# Binder mutations at the interface with FliN

The target is FliN from Planctomycetota, a switch protein of the bacterial flagellar motor. Its binding site combines exposed strand edges, available for backbone hydrogen bonds, with hydrophobic side chains from strands and short helices.

Target sequence: MNARPMSSNLNSILSLEVPLIVEIAQRRMPLAEAVNLVHGAIVEFPQASNGELRILVNNKAVGTGTAVKVGENFGVRVSSVGDMTSRVEALGG

Starting 76-residue minibinder: DLPVTFYLIGKDGKIYKKTVLVRAPQLPNVALDVKVKQIGDYVDFPIQTKADDEYNKVPLSKLPEGATILLKRAEQ

The predicted pose of the binder on its target:
Amino acid sequence: MNARPMSSNLNSILSLEVPLIVEIAQRRMPLAEAVNLVHGAIVEFPQASNGELRILVNNKAVGTGTAVKVGENFGVRVSSVGDMTSRVEALGG
Amino acid sequence: DLPVTFYLIGKDGKIYKKTVLVRAPQLPNVALDVKVKQIGDYVDFPIQTKADDEYNKVPLSKLPEGATILLKRAEQ
């Protein structure tokens, strides 16, 4: 009994609280290199990118932001966010 | 340094298990994860925050442009 409309109520979907993920840094490595890594190898990242961090929902970028300090905490100030359609599509995967 | 264990599928079709140490400059003192992803002939190592019920959860309709989202500090 799994035949339910997934998105028949847009307002309810938009009210769902979802966890936000912030991407702090990224490195890409060729697959051939990765399969040859030895146990305990160190994967070093290049210099940290100053500026925009990606904000993700379900592994999809929905916006960008910048790092800030708020008291003793680290935060992200949102610079841009995708429109409502993009946000709903991120939930769908 | 972040210890990471992940699985790859080589071009020979075999599965490889790897354990490595991820090192990056100037990481913030927040809860982090490295969700390794294989994309074609490449492997991505994104360093990402962890989900947090208290700090990182918002309704989609109110995803705040111009607002500040707090990230939870790393556990001791």

All structures and binding effects here are inferred by computation, not observed. Mutations always refer to the binder, and each step is built on and compared with the current lead, the best design so far.

## Binder strands 2 and 4 and their surroundings

Step 1, p.Tyr42Glu + p.Phe45Leu + p.Pro46Val, is predicted to be neutral, so the starting design remains the current lead. On strand 4, Glu42 forms a salt bridge with target Arg28, Leu45 preserves packing on target Met29 and Phe45, and Val46 reaches target Gln26. Binder Arg23 and Ala24, however, lose contact with target Phe45.

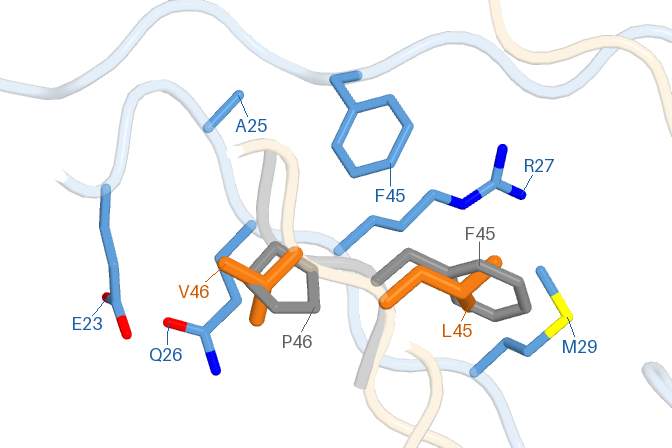
Mutations p.Phe45Leu + p.Pro46Val near target Glu23, Gln26, Met29 and Phe45, with old side chains gray, new ones orange and target residues blue. Here and below, any dashes link polar atoms that lie close in one sampled model; only those that persist from model to model count as bonds in the text.

In step 2, p.Tyr42Glu + p.Pro46Val + p.Ala51Gly is predicted to strengthen binding and becomes the current lead. Glu42 trades packing on target Pro30 for the Arg28 salt bridge, Val46 adds target Gln26, and loop residue 51 remains marginal. Step 1 shares both strand mutations, so they do not guarantee a gain.

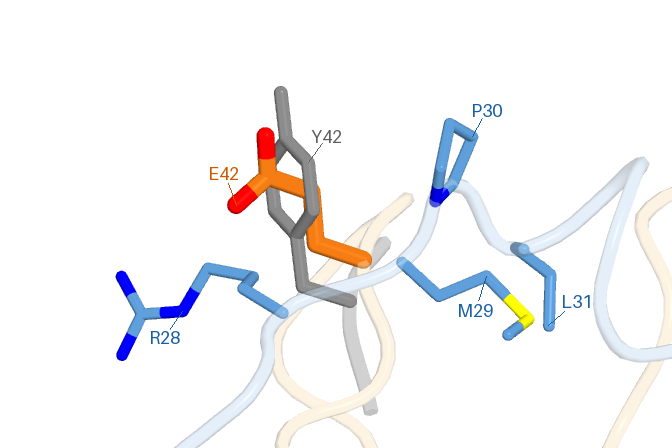
Mutation p.Tyr42Glu beside target Arg28 and Pro30.

Step 3, p.Lys18Tyr + p.Val30Arg + p.Ile39Asp, is predicted to be deleterious and is discarded. On strand 2, Tyr18 keeps lysine's hydrogen bond to the target Val35 backbone but loses that to Leu37. Arg30 brings charge against hydrophobic target Phe74, and Asp39 makes no stable contact. Any of these could contribute.

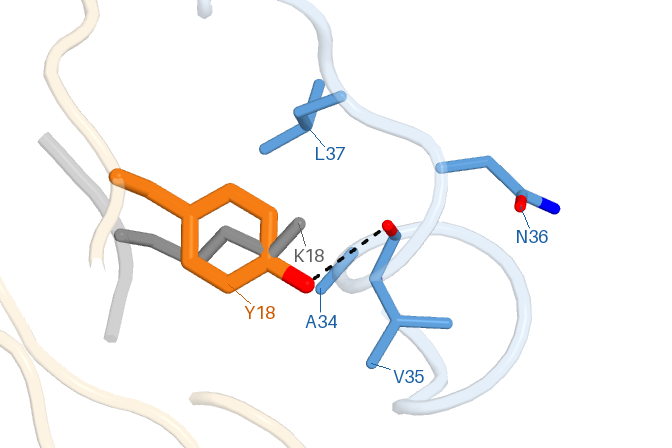
Mutation p.Lys18Tyr beside target Val35 and Leu37.

No change in binding is predicted for step 4, p.Arg23Ala + p.Leu32Met + p.Arg73Asp. Ala23 keeps a backbone bond to target Val43 but loses the one to Phase45's main chain, Met32 stays marginal, and Asp73 gives up a salt bridge with target Glu72. Neither arginine appears essential. Like every neutral variant, this one is not carried forward.

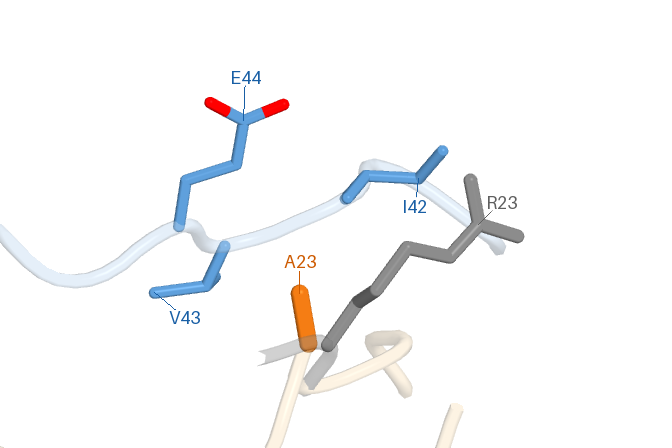
Mutation p.Arg23Ala near target Ile42, Val43 and Glu44.

Step 5, p.Thr19Ser + p.Glu42Val + p.Thr68Val, is predicted to be neutral. Ser19 loses packing on target His39 but retains backbone pairing with Gly40, while Val68 gains target Arg77. Val42 touches target Arg28 without a salt bridge, suggesting that this charge pair is dispensable.

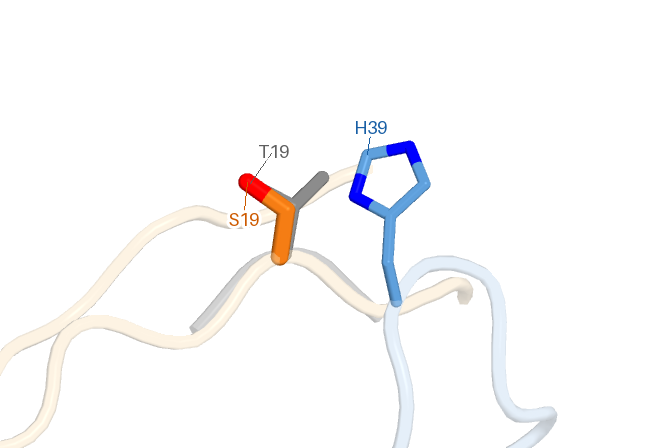
Mutation p.Thr19Ser beside target His39.

## Strand 5 and the binder loops

For step 6, p.Lys18Leu + p.Lys57Val + p.Leu63Phe, the predicted effect is neutral. Leu18 cannot make lysine's side-chain hydrogen bonds, and Val57 loses target Pro19. Phe63 shifts from target Arg87 to hydrophobic Leu20, Val62 and Val81, possibly compensating.

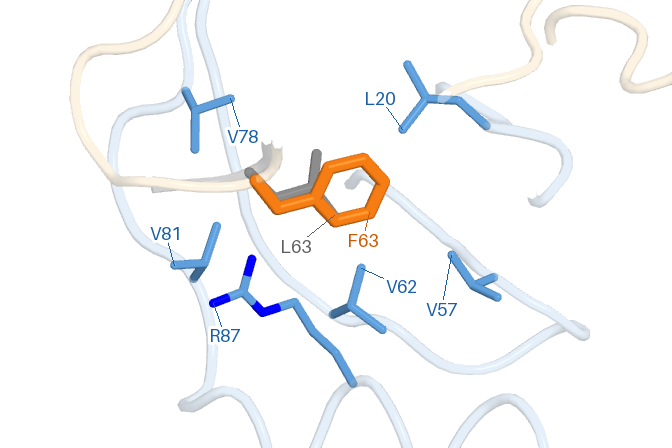
Mutation p.Leu63Phe among target Leu20, Val62, Val81 and Arg87.

Step 7, p.Lys57Asn + p.Pro64Lys + p.Glu65Asn, leaves predicted binding unchanged. The shorter Asn57 keeps only target Val18, and position 64 remains peripheral. Asn65 exchanges packing on target Ser79 and Ser80 for a hydrogen bond to the Val81 backbone.

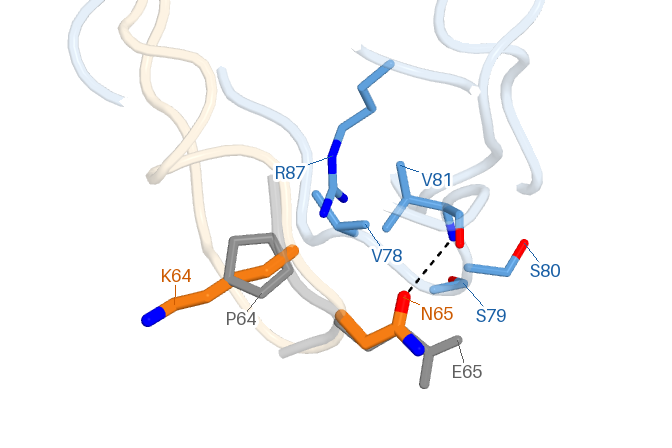
Mutations p.Pro64Lys + p.Glu65Asn near target Ser79, Ser80 and Val81.

The combination in step 8, p.Gln26Asn + p.Leu27Phe + p.Gly51Ala, is predicted to be neutral. Asn26 only grazes the target, but Phe27 extends a marginal contact into packing on target Ile24, Ala67 and Phe74, and Ala51 pairs with the target Leu20 backbone. Losses at binder Arg23, Ala24 and Pro28 may offset these gains.

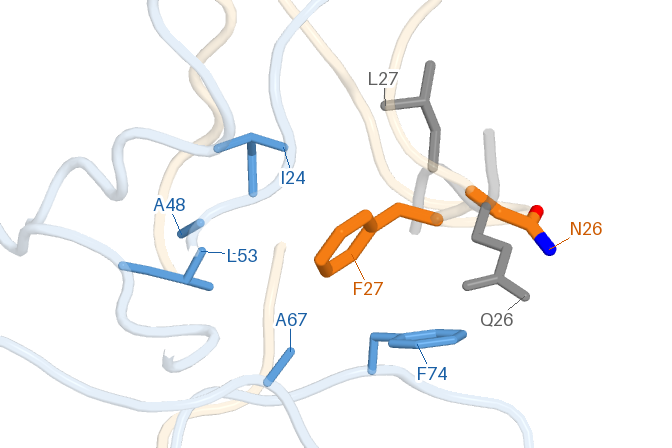
Mutations p.Gln26Asn + p.Leu27Phe near target Ile24, Ala67 and Phe74.

Step 9, p.Leu21Phe + p.Ser61Gln + p.Glu65Ser, is predicted neither to strengthen nor to weaken binding. Phe21 adds packing on target Gly40, and Ser65 bonds to the target Ser79 backbone. Positions 21 and 61 keep their main-chain bonds, which plausibly explains their tolerance of larger side chains.

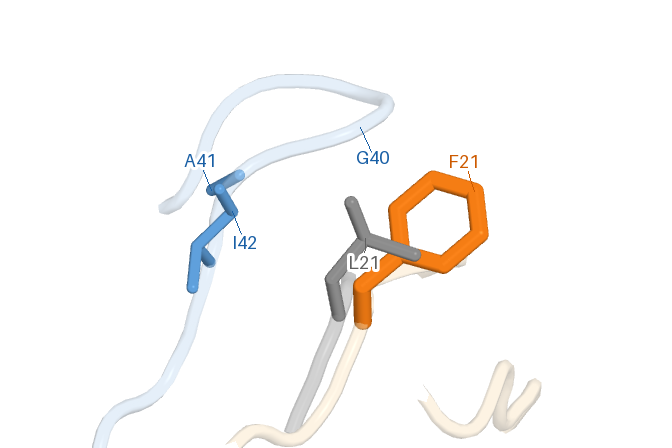
Mutation p.Leu21Phe beside target Gly40, Ala41 and Ile42.

## Side chains along the paired strands

In step 10, p.Val20Asn + p.Thr49Asp + p.Gly51Tyr is predicted to be neutral. Polar Asn20 abandons target Leu37, Ala41 and Val43, Asp49 keeps its bonds to target Val22 but loses Ile24, and binder Leu8 disengages. New packing of Tyr51 on target Pro19 and Ile21 may compensate.

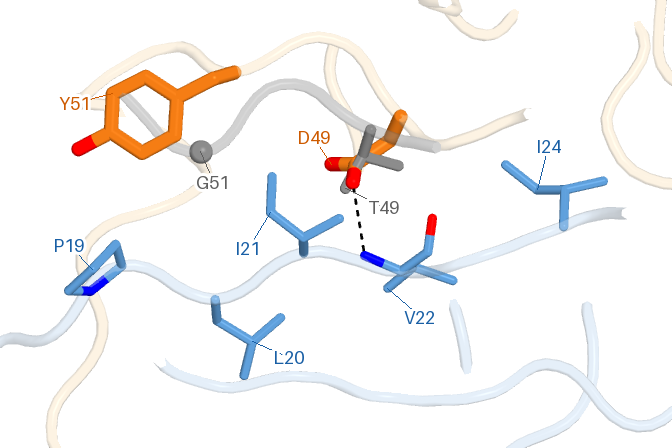
Mutations p.Thr49Asp + p.Gly51Tyr near target Pro19, Ile21, Val22 and Ile24.

Step 11, p.Tyr16Trp + p.Phe45Tyr + p.Leu60Trp, has a neutral predicted effect. Trp16 still covers target Val35, and Tyr45 adds target Val43. Trp60 keeps its backbone bonds to target Leu14 and Leu16 but exchanges Arg87 and Leu91 for Val57, so the extra bulk appears to be accommodated.

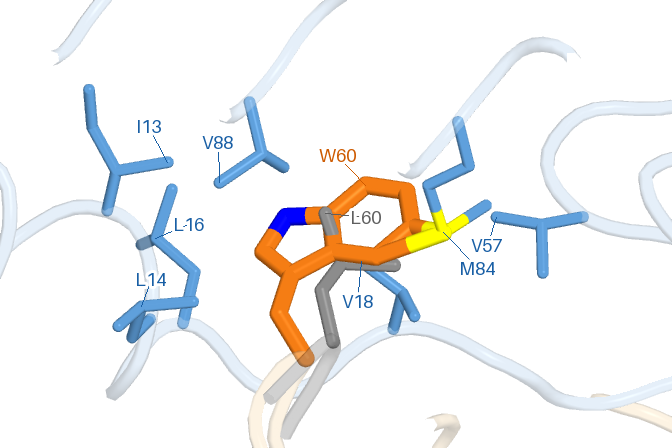
Mutation p.Leu60Trp among target Leu14, Val18 and Val57.

Step 12, p.Val22Arg + p.Gln48Tyr + p.Leu63Val, is predicted to weaken binding greatly and is rejected. Arg22 loses valine's packing on target Phase45, Tyr48 keeps target Ile21, and Val63 moves from target Arg87 to Val78. Binder Leu8 disengages, but it also does so in neutral step 10. A long, charged side chain at a hydrophobic contact makes Arg22 the likeliest cause, although it is not tested alone.

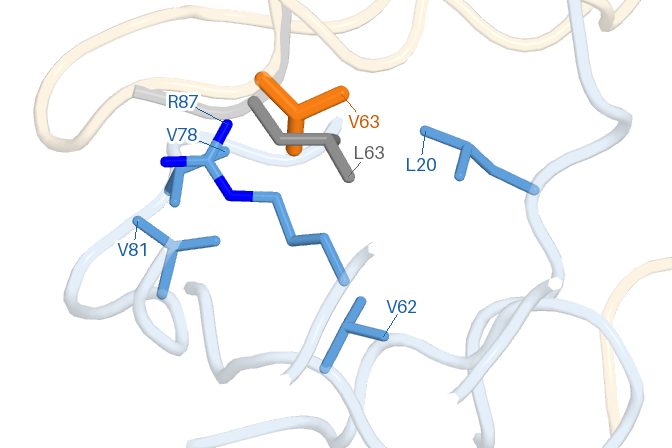
Mutation p.Leu63Val near target Val78 and Arg87.

A neutral result is predicted for step 13, p.Lys57Arg + p.Val58Ile + p.Leu63Thr. Arg57 loses target Glu17, and Thr63 replaces packing on target Arg87 with a hydrogen bond. Ile58, branched like valine, preserves backbone pairing with target Val18 and packing on Leu20.

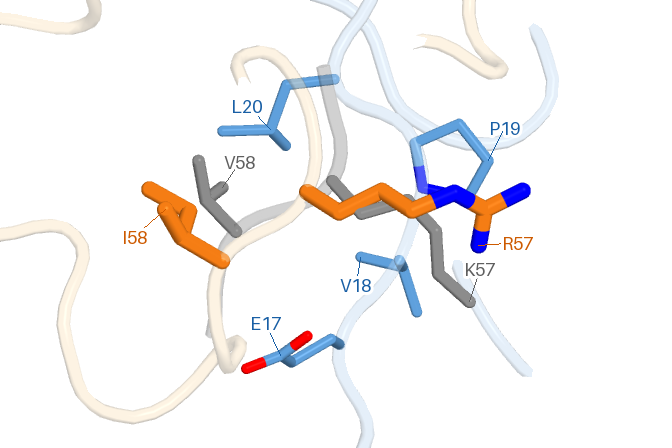
Mutations p.Lys57Arg + p.Val58Ile along target Glu17 to Leu20.

## The binder's N-terminal region

Step 14, p.Tyr16Glu, is predicted to be neutral. Glutamate largely gives up tyrosine's packing on target Val35, suggesting that this contact contributes little.

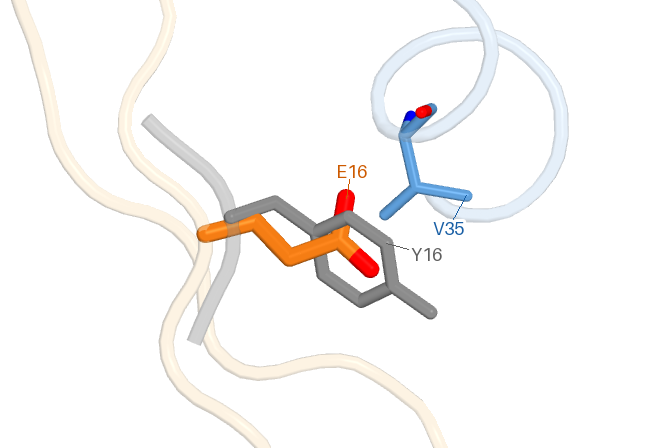
Mutation p.Tyr16Glu beside target Val35.

In step 15, p.Ile9Val likewise leaves predicted binding unchanged. Either side chain on strand 1 only brushes target Leu31, so shortening it removes little from the interface.

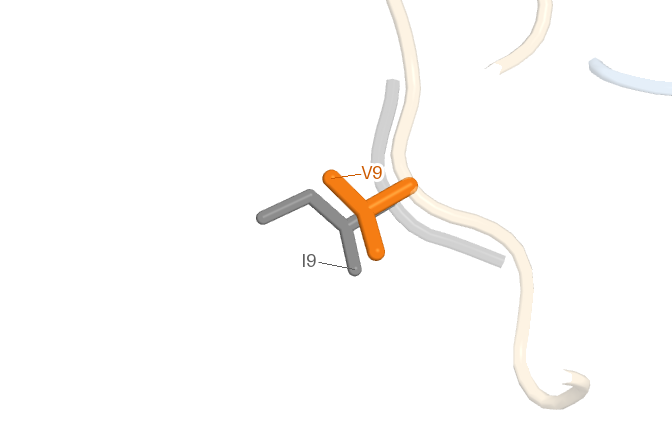
Mutation p.Ile9Val, with no target residue close enough to be drawn.

Step 16, p.Asp1Gly, is predicted to be beneficial and becomes the current lead. Asp1 only grazes target Ile42, and glycine makes no stable contact. Elsewhere, binder Lys18 and Leu71 gain packing while Ile47, Lys57 and Leu60 lose contacts. These shifts do not clearly explain the gain.

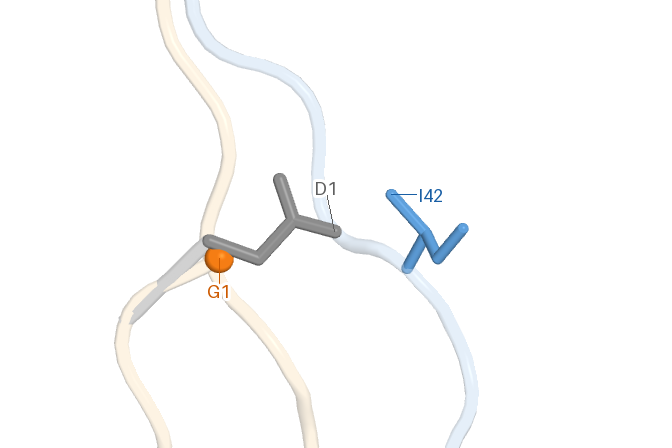
Mutation p.Asp1Gly near target Ile42.

## Contacts around target Met29, Ile42 and Leu14

Step 17, p.Asp33Thr + p.Phe45Leu + p.Pro64Glu, is predicted to strengthen binding and is carried forward as the current lead. Positions 33 and 64 make little or no contact before or after. Leu45 keeps target Met29 and backbone pairing with Arg27 but loses Val43 and Phe45. Binder Leu21 gains target Ile42, and Leu60 recovers its backbone bond to target Leu16. No single mutation can be credited, and Leu45 also occurs in neutral step 1.

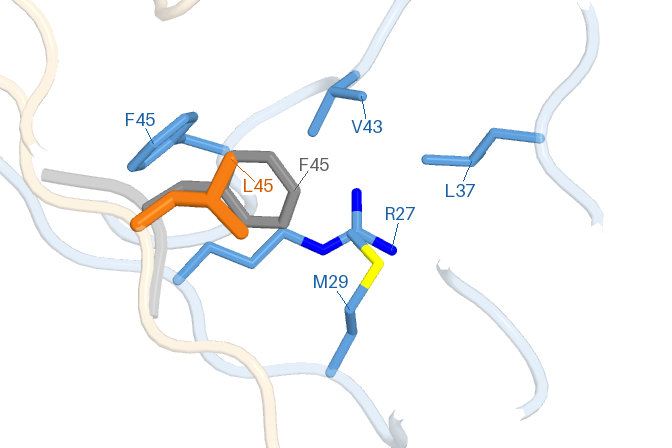
Mutation p.Phe45Leu among target Arg27, Met29, Val43 and Phe45.

For step 18, p.Lys18Ala + p.Leu21Arg + p.Asp44His, the prediction is neutral. Ala18 loses lysine's contacts with target Val35 and Leu37, while Arg21 preserves backbone pairing and packing on target Ile42. His44 keeps a hydrogen bond to target Gln26 and replaces the Arg28 salt bridge with packing.

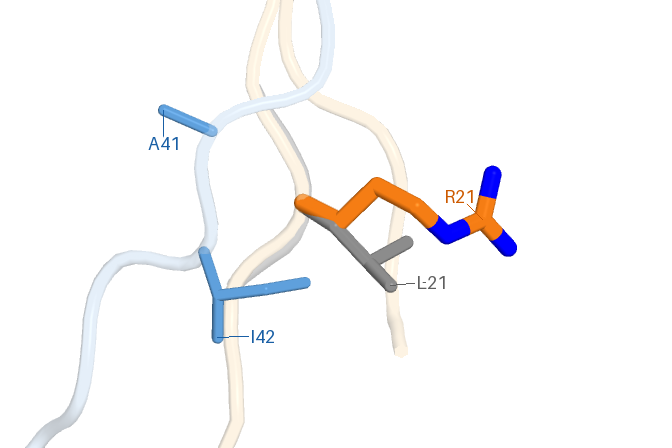
Mutation p.Leu21Arg beside target Ala41 and Ile42.

Step 19, p.Leu60Met, is predicted to be neutral. Methionine retains the backbone bonds and packing on target Leu14, Arg87 and Leu91, trading Val18 for Val57. A flexible hydrophobic side chain appears to serve as well as leucine.

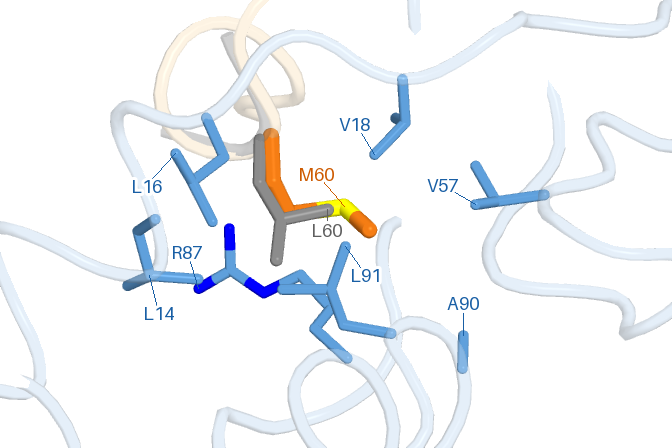
Mutation p.Leu60Met among target Leu14, Val18, Val57, Arg87 and Leu91.

## The overall interface

The best design comes from step 17 and carries p.Asp1Gly + p.Asp33Thr + p.Tyr42Glu + p.Phe45Leu + p.Pro46Val + p.Ala51Gly + p.Pro64Glu. It is predicted to bind far more strongly than the starting design, with a confidently modelled interface.

Final sequence: GLPVTFYLIGKDGKIYKKTVLVRAPQLPNVALTVKVKQIGDEVDLVIQTKGDDEYNKVPLSKLEEGATILLKRAEQ

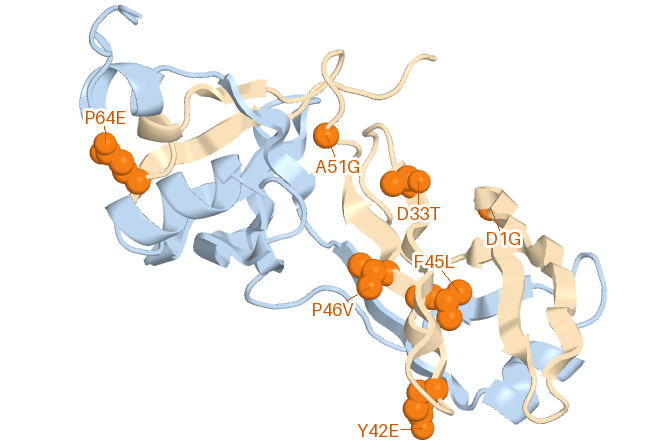
The final complex, with the target pale blue, the binder pale orange and side chains that differ from the start as orange spheres.

The predictions favor a binder that pairs extensively with the target backbone. Binder positions 19 to 23 follow target Gly40 to Phe45, positions 41 to 49 follow target Leu31 to Val22, positions 56 to 61 follow target Leu20 to Leu14, and positions 66 to 71 follow target Val78 to Phe74.

Hydrophobic side chains complete this framework in the favored models: valine at binder position 22 against target Phe45, leucine or an aromatic at 45 against Met29, valine or isoleucine at 58 against Leu20, and leucine, methionine or tryptophan at 60 against Leu14. Binder Val43, Ile47, Ile69 and Leu71 also provide packing but are not varied. Positions 16, 21, 57, 63 and 65 accept diverse side chains, and the salt bridges to target Arg28 appear optional.

The predictions argue against arginine at binder positions 22 and 30, which face target phenylalanines, although both occur only alongside other mutations. Extra contacts alone do not reliably improve predicted binding, so preserving the backbone pairing and its hydrophobic support is the better-supported priority.